Target, a nickel superoxide dismutase from the Microgenomates group: MNILRMVDGVFAPRIVWAHCDVPCGIYKRDAMETAAETVVKMVEKLINSPEVDEEDKQSPLNFHNNMTRYVVVKDQHAEICKREALILWTDFFKEEHIENYPDLHDKVWKITKLCSDCKREVNADKANELLKQVRVLGDILEASQKSAK

Starting binder, an antibody Fv: VH: DVQLQESGPSLVKPSQTLSLTCSVTGDSISSNQWSWIRKFPGNRLEYMGYVRHNGKKRYNPSLKSRISITRDTSKNQYYLDLNSVTTEDTATYYCANLRRGYWGQGTLVTVSA VL: DIVLTQSPATLSVTPGNSVSLSCRASQSVLIFLHWYQQKSHESPRLLIKYAFVLESGIPSRFSGSGSGTDFTLSINSVETEDFGMYFCQQRFSLPYTFGGGTKLEIK

Here is the predicted structure of the unmutated complex.
């Protein structure tokens, strides 16, 4: 990557992806689930971070930097996960799917609340529950897509 | 299951040496960092010092001339010696691995003539 | 020595309500601030490490926040088992120091 692209990537205007103003008709579980898996991984790194060597002046600073980076990535991916789940809920799922899955609204609501909790907390139980619920929604999505064929 | 257990005398005379043992089960003292903490009457906690896996030791400066923390890896035990005690050393003494969150149950040591 | 000042000294609360406990350091300890609970005749129990990381086995109603000099322990929907003493501890600079404690008691 040349230096112009690197500088552009750090402070550039937001890159606008070429997608339509209406639902594109492409709905996949992958982005939602990868974001949830990233949340779980960052929580794992936060909980299991290496111990600080107080005798090395740089060790506390490096530790602080790493923990901060893990928190930022966790927050970002919890938000991505929430957004992806909401897109499925508003743009893919229809009344016919509610007939097959009468608790669908409650499941999406639970996912969004877990995403919010995972942003505010470092909590392994909530992160793992988020991933579990996201995978359930993913299964519902795949089953609903196969039935449409 | 990691357990830390303090043992030693509950009564020590002024000017003598307070000697305590921490017995560790379920983890090896050959790794990590092992500490002594004491709690005075009135709920004030004081960090006393540690011994590390590499043999290095660090003591609270207020105790440095009087304190010694040693270990015996073959017995999986580490020790506190506090010299020249006064009644102000009366406290509940805990052994702990603060990095892992392990604490002993504590042992009250009274310094009295 | 880094002085940790905890406030309030005593906090009376009805079970089910939420509370926040404060710890202020005399100088920055970055995120190297830890929270303990100690009930009568028990050893301290680690609740929160590195300002915001919940220790394994601690109920999710506990959370920590802050960095530098100002830190908060929050308990959402206090339960009867939560009453006792709460201490903050810094492990940034030797000697490691503890706060004076906050007593959480039933109203």
């Amino acid at each position: 990557m040349n230096i112009l692209r690197m500088v552009d990537g750090v402070f550039a205007p937001r890159i606008v992806w070429a997608h339509c103003d209406v639902p594109c008709g492409i709905y996949k579980r992958d982005a939602m689930e990868t974001a949830a898996e990233t949340v779980v991984k960052m929580v794992e790194k936060l909980i299991n971070s290496p111990e600080v060597d107080e005798e090395d002046k740089q060790s506390p600073l490096n530790f602080h930097n790493n923990m901060t980076r893990y928190v930022v990535v966790k927050d970002q991916h919890a938000e991505i996960c929430k957004r992806e789940a909401l897109i499925l809920w508003t743009d893919f799922f229809k009344e016919e799917h509610i007939e097959n899955y009468p608790d669908l609204h409650d499941k999406v609501w639970k996912i969004t609340k877990l995403c919010s909790d995972c942003k505010r907390e470092v909590n392994a139980d909530k992160a793992n529950e988020l991933l579990k619920q996201v995978r359930v929604l993913g299964d519902i999505l795949e089953a609903s897509q196969k039935s449409a064929k | 299951d990691v357990q830390l257990q303090e043992s030693g005398p509950s009564l020590v005379k002024p000017s003598q040496t307070l000697s305590l043992t921490c017995s560790v089960t379920g983890d090896s003292i050959s790794s990590n960092q092992w500490s002594w903490i004491r709690k005075f009457p009135g709920n004030r906690l004081e960090y006393m010092g540690y011994v590390r896996h590499n043999g290095k030791k660090r003591y609270n400066p207020s105790l440095k001339s009087r304190i010694s923390i040693t270990r015996d890896t073959s017995k999986n035990q580490y020790y506190l010696d506090l010299n020249s005690v006064t009644t102000e050393d009366t406290a509940t003494y805990y052994c702990a691995n603060l990095r892992r969150g392990y604490w002993g149950q504590g042992t009250l040591v009274t310094v009295s003539a | 020595d880094i002085v940790l000042t905890q406030s309030p000294a005593t906090l009376s609360v009805t079970p089910g309500n939420s509370v926040s406990l404060s710890c202020r350091a005399s100088q920055s300890v970055l995120i190297f601030l830890h929270w303990y609970q100690q009930k009568s005749h028990e050893s301290p129990r680690l609740l929160i490490k590195y300002a915001f990381v919940l220790e394994s086995g601690i109920p999710s109603r506990f959370s920590g926040s802050g960095s530098g000099t100002d830190f908060t322990l929050s308990i959402n929907s206090v339960e009867t088992e939560d009453f006792g003493m709460y201490f903050c501890q810094q492990r940034f600079s030797l000697p490691y120091t503890f706060g004076g404690g906050t007593k959480l008691e039933i109203k």

The site pairs an acidic loop, Glu51 to Glu55, with a largely hydrophobic helical surface around Ile47, Pro60, Phe63 and Met67. Binder residues are marked HC (heavy chain) or LC (light chain) and numbered sequentially along each chain; unmarked residues are the target's. All complexes are modeled, so structures and outcomes are predictions, not measurements. Each round alters the template, the best design so far.

Round 1 assesses HC Asn32Ser with LC Leu30Tyr; the variant is predicted to bind less strongly than the template. HC Asn32 hydrogen-bonds to Glu51, and LC Leu30 grazes Leu61. Serine may fall short, or tyrosine may be too bulky, but no reliable pose emerges to tell.

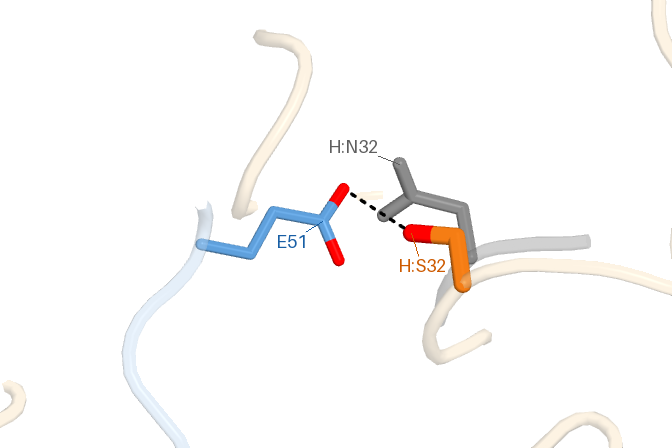
HC Asn32Ser beside Glu51, with the old side chain gray, the new one orange and target residues blue. Only one of the repeated predictions is pictured each time, with dashes for its possible hydrogen bonds; only those that persist from model to model count as bonds in the text.

Round 2 logs HC Asn32Tyr with HC Arg58Lys as worse in predicted binding. The Glu51 hydrogen bond is again at stake, along with the packing and salt bridge of HC Arg58 against Glu55. Lysine keeps the charge but lacks arginine's broad guanidinium group. The new contacts are uncertain.

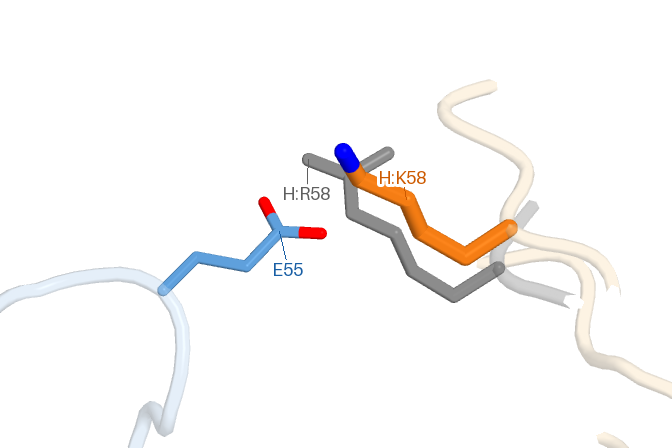
HC Arg58Lys beside Glu55.

In round 3, LC Ile31Asn with LC Tyr96His presumably leaves the binder on par with the template, which stays. LC Ile31 lies against Phe63, His64 and Met67, while LC Tyr96 hydrogen-bonds to Glu54. Histidine could also hydrogen-bond, but without a dependable pose the tolerance of polar asparagine goes unexplained.

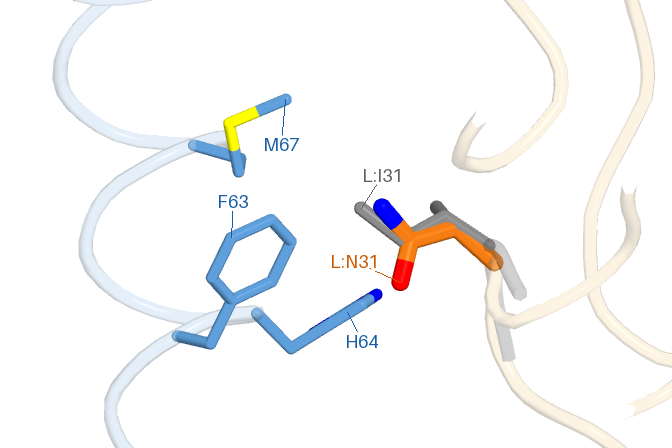
LC Ile31Asn with Phe63, His64 and Met67.

By the model's reckoning, round 4's HC Arg58Asn with HC Arg99Asn gives a weaker binder. HC Arg58 pairs with Glu55; HC Arg99 pairs with Glu51 and Glu54 and hydrogen-bonds to the Val52 backbone. The variant cannot be placed confidently, but removing two positive charges facing an acidic loop is a plausible cost.

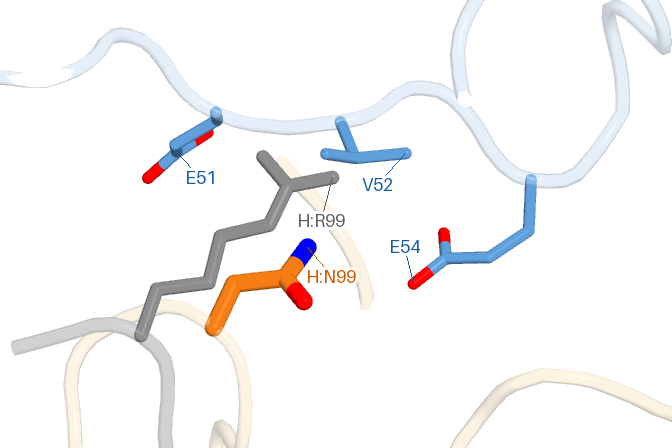
HC Arg99Asn with Glu51, Val52 and Glu54.

Round 5 tests HC Arg99His with LC Tyr50Asn; the variant is expected to bind less strongly. Histidine, shorter and mostly neutral, is an unlikely stand-in for arginine's salt bridges. Asparagine lacks the ring that LC Tyr50 rests on Phe63 and Met67. Either could matter, and the pose is unresolved.

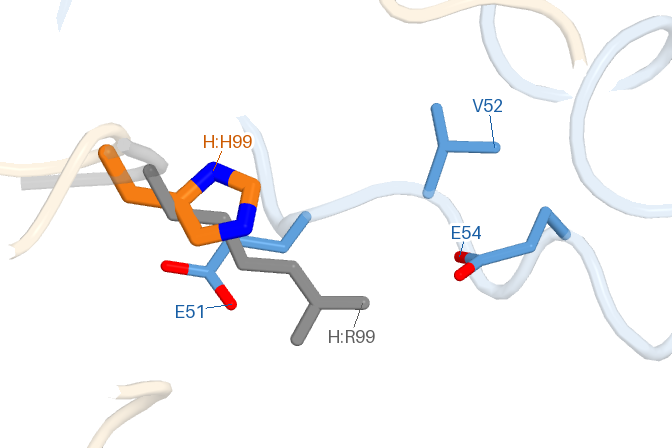
HC Arg99His with Glu51, Val52 and Glu54.

Round 6 records HC Tyr50Arg with LC Ile31Val as worse in modeled binding. HC Tyr50 only brushes Glu55, and valine trims a carbon from the side chain facing Phe63, His64 and Met67. No trustworthy pose results, but added positive charge near the acidic loop is apparently no guarantee of improvement.

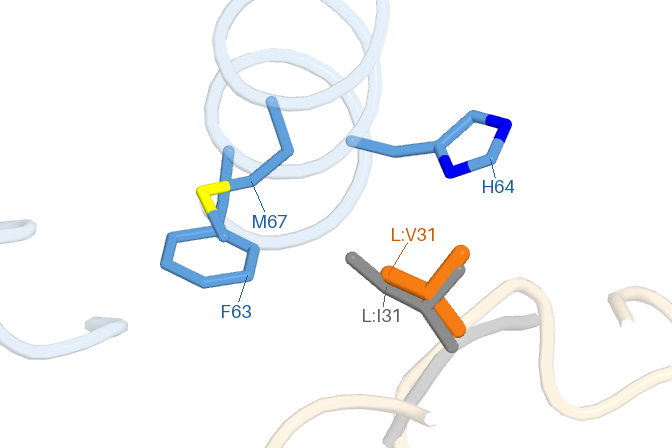
LC Ile31Val with Phe63, His64 and Met67.

In round 7, HC Tyr50Asn with LC Tyr50Phe is predicted to make the binder inferior. The LC position keeps a ring for Phe63 and Met67 and loses only its hydroxyl; the HC position loses a ring that scarcely meets Glu55. The old contacts do not explain the decline, and the new ones are undetermined.

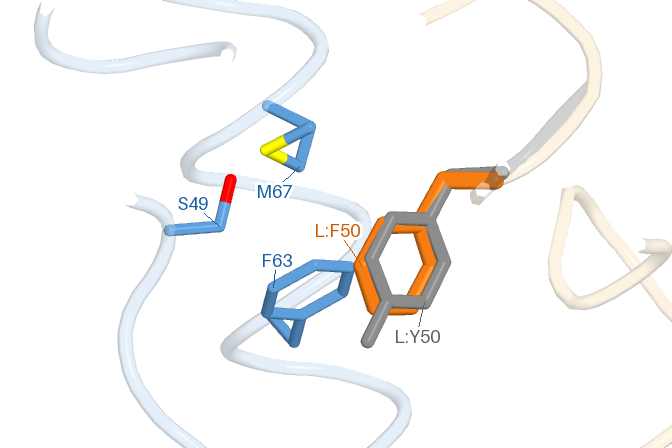
LC Tyr50Phe with Ser49, Phe63 and Met67.

The model rates round 8's LC Ile31Asn with LC Tyr50Leu a weaker binder, with no settled pose. Both original residues contact Phe63 and Met67, so this patch may lose cover from both sides. Since the same asparagine is tolerated in round 3, suspicion leans toward leucine, though neither is tested alone.

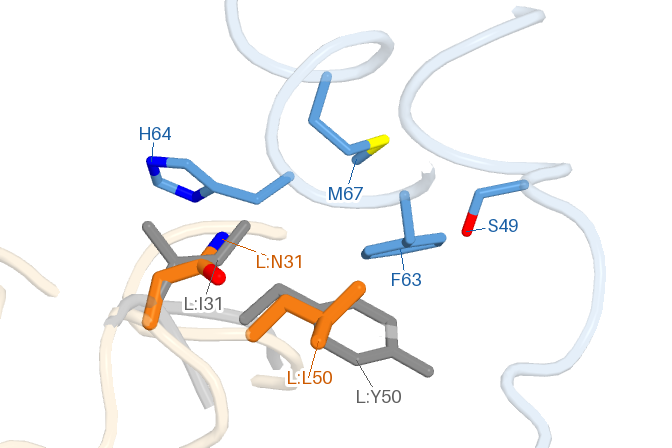
LC Ile31Asn and LC Tyr50Leu with Ser49, Phe63, His64 and Met67.

Round 9 assesses LC Phe92Tyr with LC Tyr96Arg; the variant is predicted to bind more strongly and becomes the template. At LC 96, a hydrogen bond to Glu54 becomes a salt bridge. LC 92 still just grazes Pro60, and LC Phe52 gains packing on Leu46. The charge pair may help, but its share is not isolated.

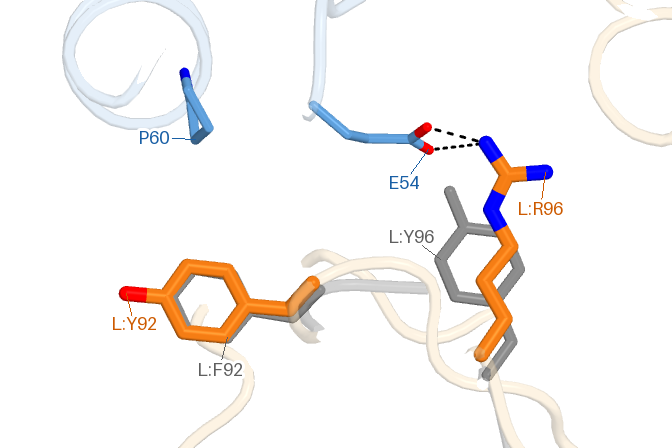
LC Tyr96Arg and LC Phe92Tyr with Glu54 and Pro60.

Round 10 logs LC Val53Ile with LC Ser93Gly as far better in predicted binding, and both carry forward. LC Val53 touches Leu46 and Ile47; the larger isoleucine meets Leu46, Met67 and Val122, suggesting a fuller hydrophobic fit. LC 93 makes no steady contact either way, though glycine's flexibility might help LC Tyr92, which now settles on Pro60. Glu55 loses a salt bridge from HC Arg52 and packing from HC Arg58.

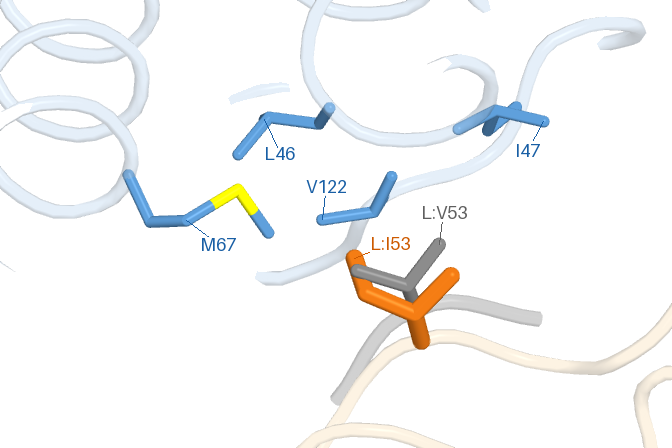
LC Val53Ile with Leu46, Ile47, Met67 and Val122.

In round 11, HC Arg52Val with LC Ile31Thr is expected to make the binder far inferior. Valine cannot replace the salt bridge from HC Arg52 to Asp53, and threonine offers Phe63, His64 and Met67 less nonpolar surface. The pose is unreliable, but with a polar LC 31 tolerated once already, the lost charge is the likelier cause.

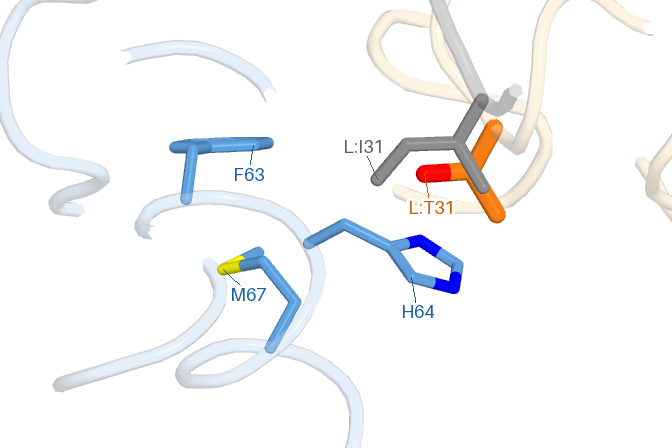
LC Ile31Thr with Phe63, His64 and Met67.

By the model's reckoning, round 12's HC Arg52Lys is about as good a binder as the template, which is retained. The salt bridge moves from Asp53 to Glu55. Read alongside round 11, this suggests that positive charge here matters more than which carboxylate receives it.

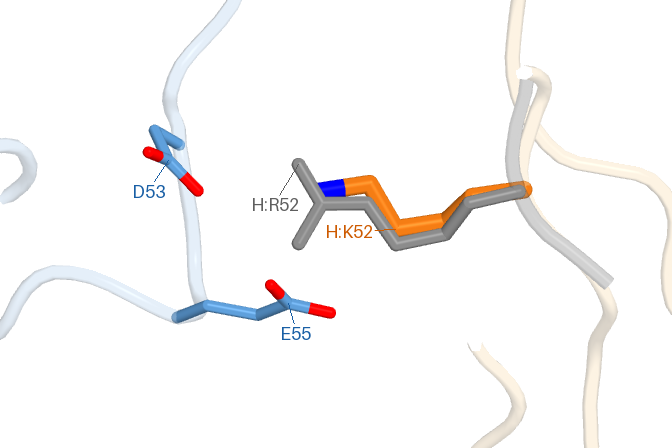
HC Arg52Lys with Asp53 and Glu55.

Round 13 tests LC Phe32Val with LC Leu54Arg; the variant is predicted to bind more strongly and is the new template. LC Leu54 has no steady partner, whereas arginine reaches Glu121 for a salt bridge. LC Phe32 packs against Val52, Pro60 and Phe63, while valine only skims the first two. LC Leu30 now rests on Pro60 and Leu61, and LC Tyr50 hydrogen-bonds to Glu51. HC Asn32 loses its Glu51 bond and HC Arg99 both salt bridges. The gain may reflect the new charge pair, the repacking, or both.

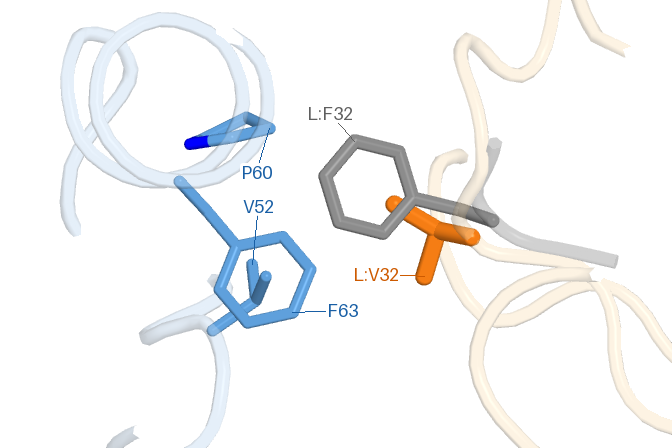
LC Phe32Val with Val52, Pro60 and Phe63.

Round 14 enters LC Arg96Ile as better in computed binding, and it is kept. The salt bridge to Glu54 gives way to a glancing contact, but HC Arg52 and HC Arg99 now both pair with that glutamate. HC Lys56 gains packing on Glu55, while HC Arg99 loses its bond to the Val52 backbone. The LC arginine, though part of an earlier gain, seems dispensable where neighbors can supply the charge.

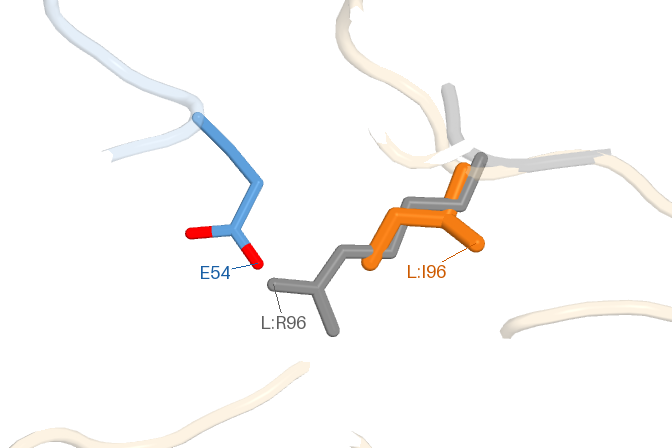
LC Arg96Ile beside Glu54.

In round 15, LC Ile53Tyr with LC Arg54Phe presumably makes the binder far inferior. In the template, LC Ile53 contacts Leu46, Ile47, Met67 and Val122; tyrosine keeps only Met67, perhaps being too large to fit. Phenylalanine forfeits the Glu121 salt bridge and finds no steady partner. LC Phe52 also loses Leu46 and Val71, and LC Ile31 loses Met67. New contacts along the acidic loop, including a salt bridge from LC Lys49 to Glu51, apparently do not compensate.

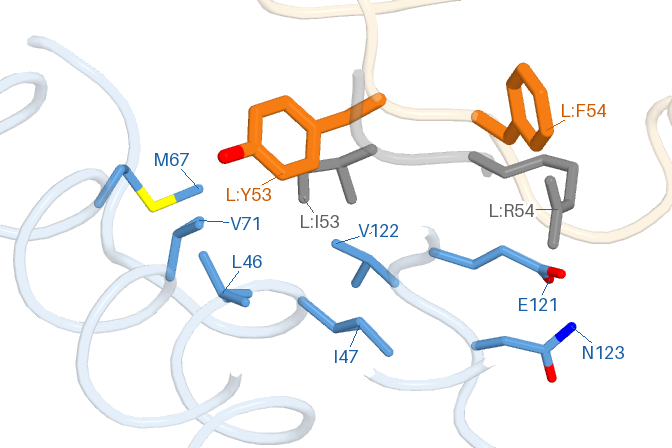
LC Ile53Tyr and LC Arg54Phe with Leu46, Ile47, Met67, Val71, Glu121, Val122 and Asn123.

The model rates round 16's HC Ile29Val with LC Glu55Ile about as good a binder as the template, which stands. Neither position holds a steady target contact before or after, consistent with the unchanged outcome.

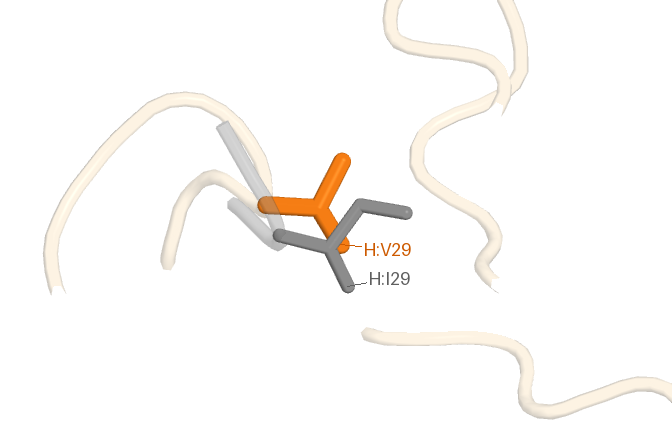
HC Ile29Val, with no target residue near enough to draw.

The best design overall comes from round 14 and carries LC Phe32Val, LC Val53Ile, LC Leu54Arg, LC Phe92Tyr, LC Ser93Gly and LC Tyr96Ile. It is predicted to bind far better than the start, through a confidently modeled interface.

Final sequence: VH: DVQLQESGPSLVKPSQTLSLTCSVTGDSISSNQWSWIRKFPGNRLEYMGYVRHNGKKRYNPSLKSRISITRDTSKNQYYLDLNSVTTEDTATYYCANLRRGYWGQGTLVTVSA VL: DIVLTQSPATLSVTPGNSVSLSCRASQSVLIVLHWYQQKSHESPRLLIKYAFIRESGIPSRFSGSGSGTDFTLSINSVETEDFGMYFCQQRYGLPITFGGGTKLEIK

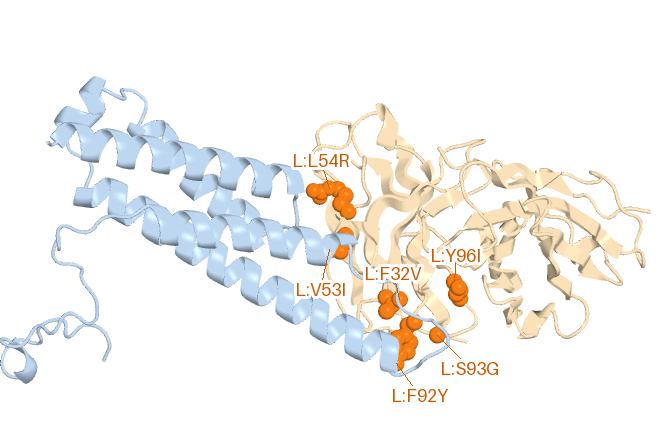
The whole final complex, target pale blue and binder pale orange, with side chains that differ from the start as orange spheres.

The predictions favor positive side chains around the acidic loop. HC Arg52, HC Lys56, HC Arg58, HC Arg99 and LC Arg91 together pair with Glu51, Asp53, Glu54 and Glu55, and lysine also serves at HC 52. LC Arg54 adds an outlying salt bridge to Glu121. More charge is not always preferred: isoleucine beats arginine at LC 96.

On the hydrophobic surface, they favor well-fitted nonpolar groups: LC Phe52 and LC Ile53 against Leu46, Val122 and their neighbors, LC Ile31 and LC Tyr50 against Phe63, and LC Leu30 and LC Tyr92 against Pro60. A small valine suffices at LC 32. The changes to avoid, all inferred from paired substitutions, are neutralizing the HC arginines, replacing either chain's Tyr50, and putting aromatic rings at LC 53 and LC 54.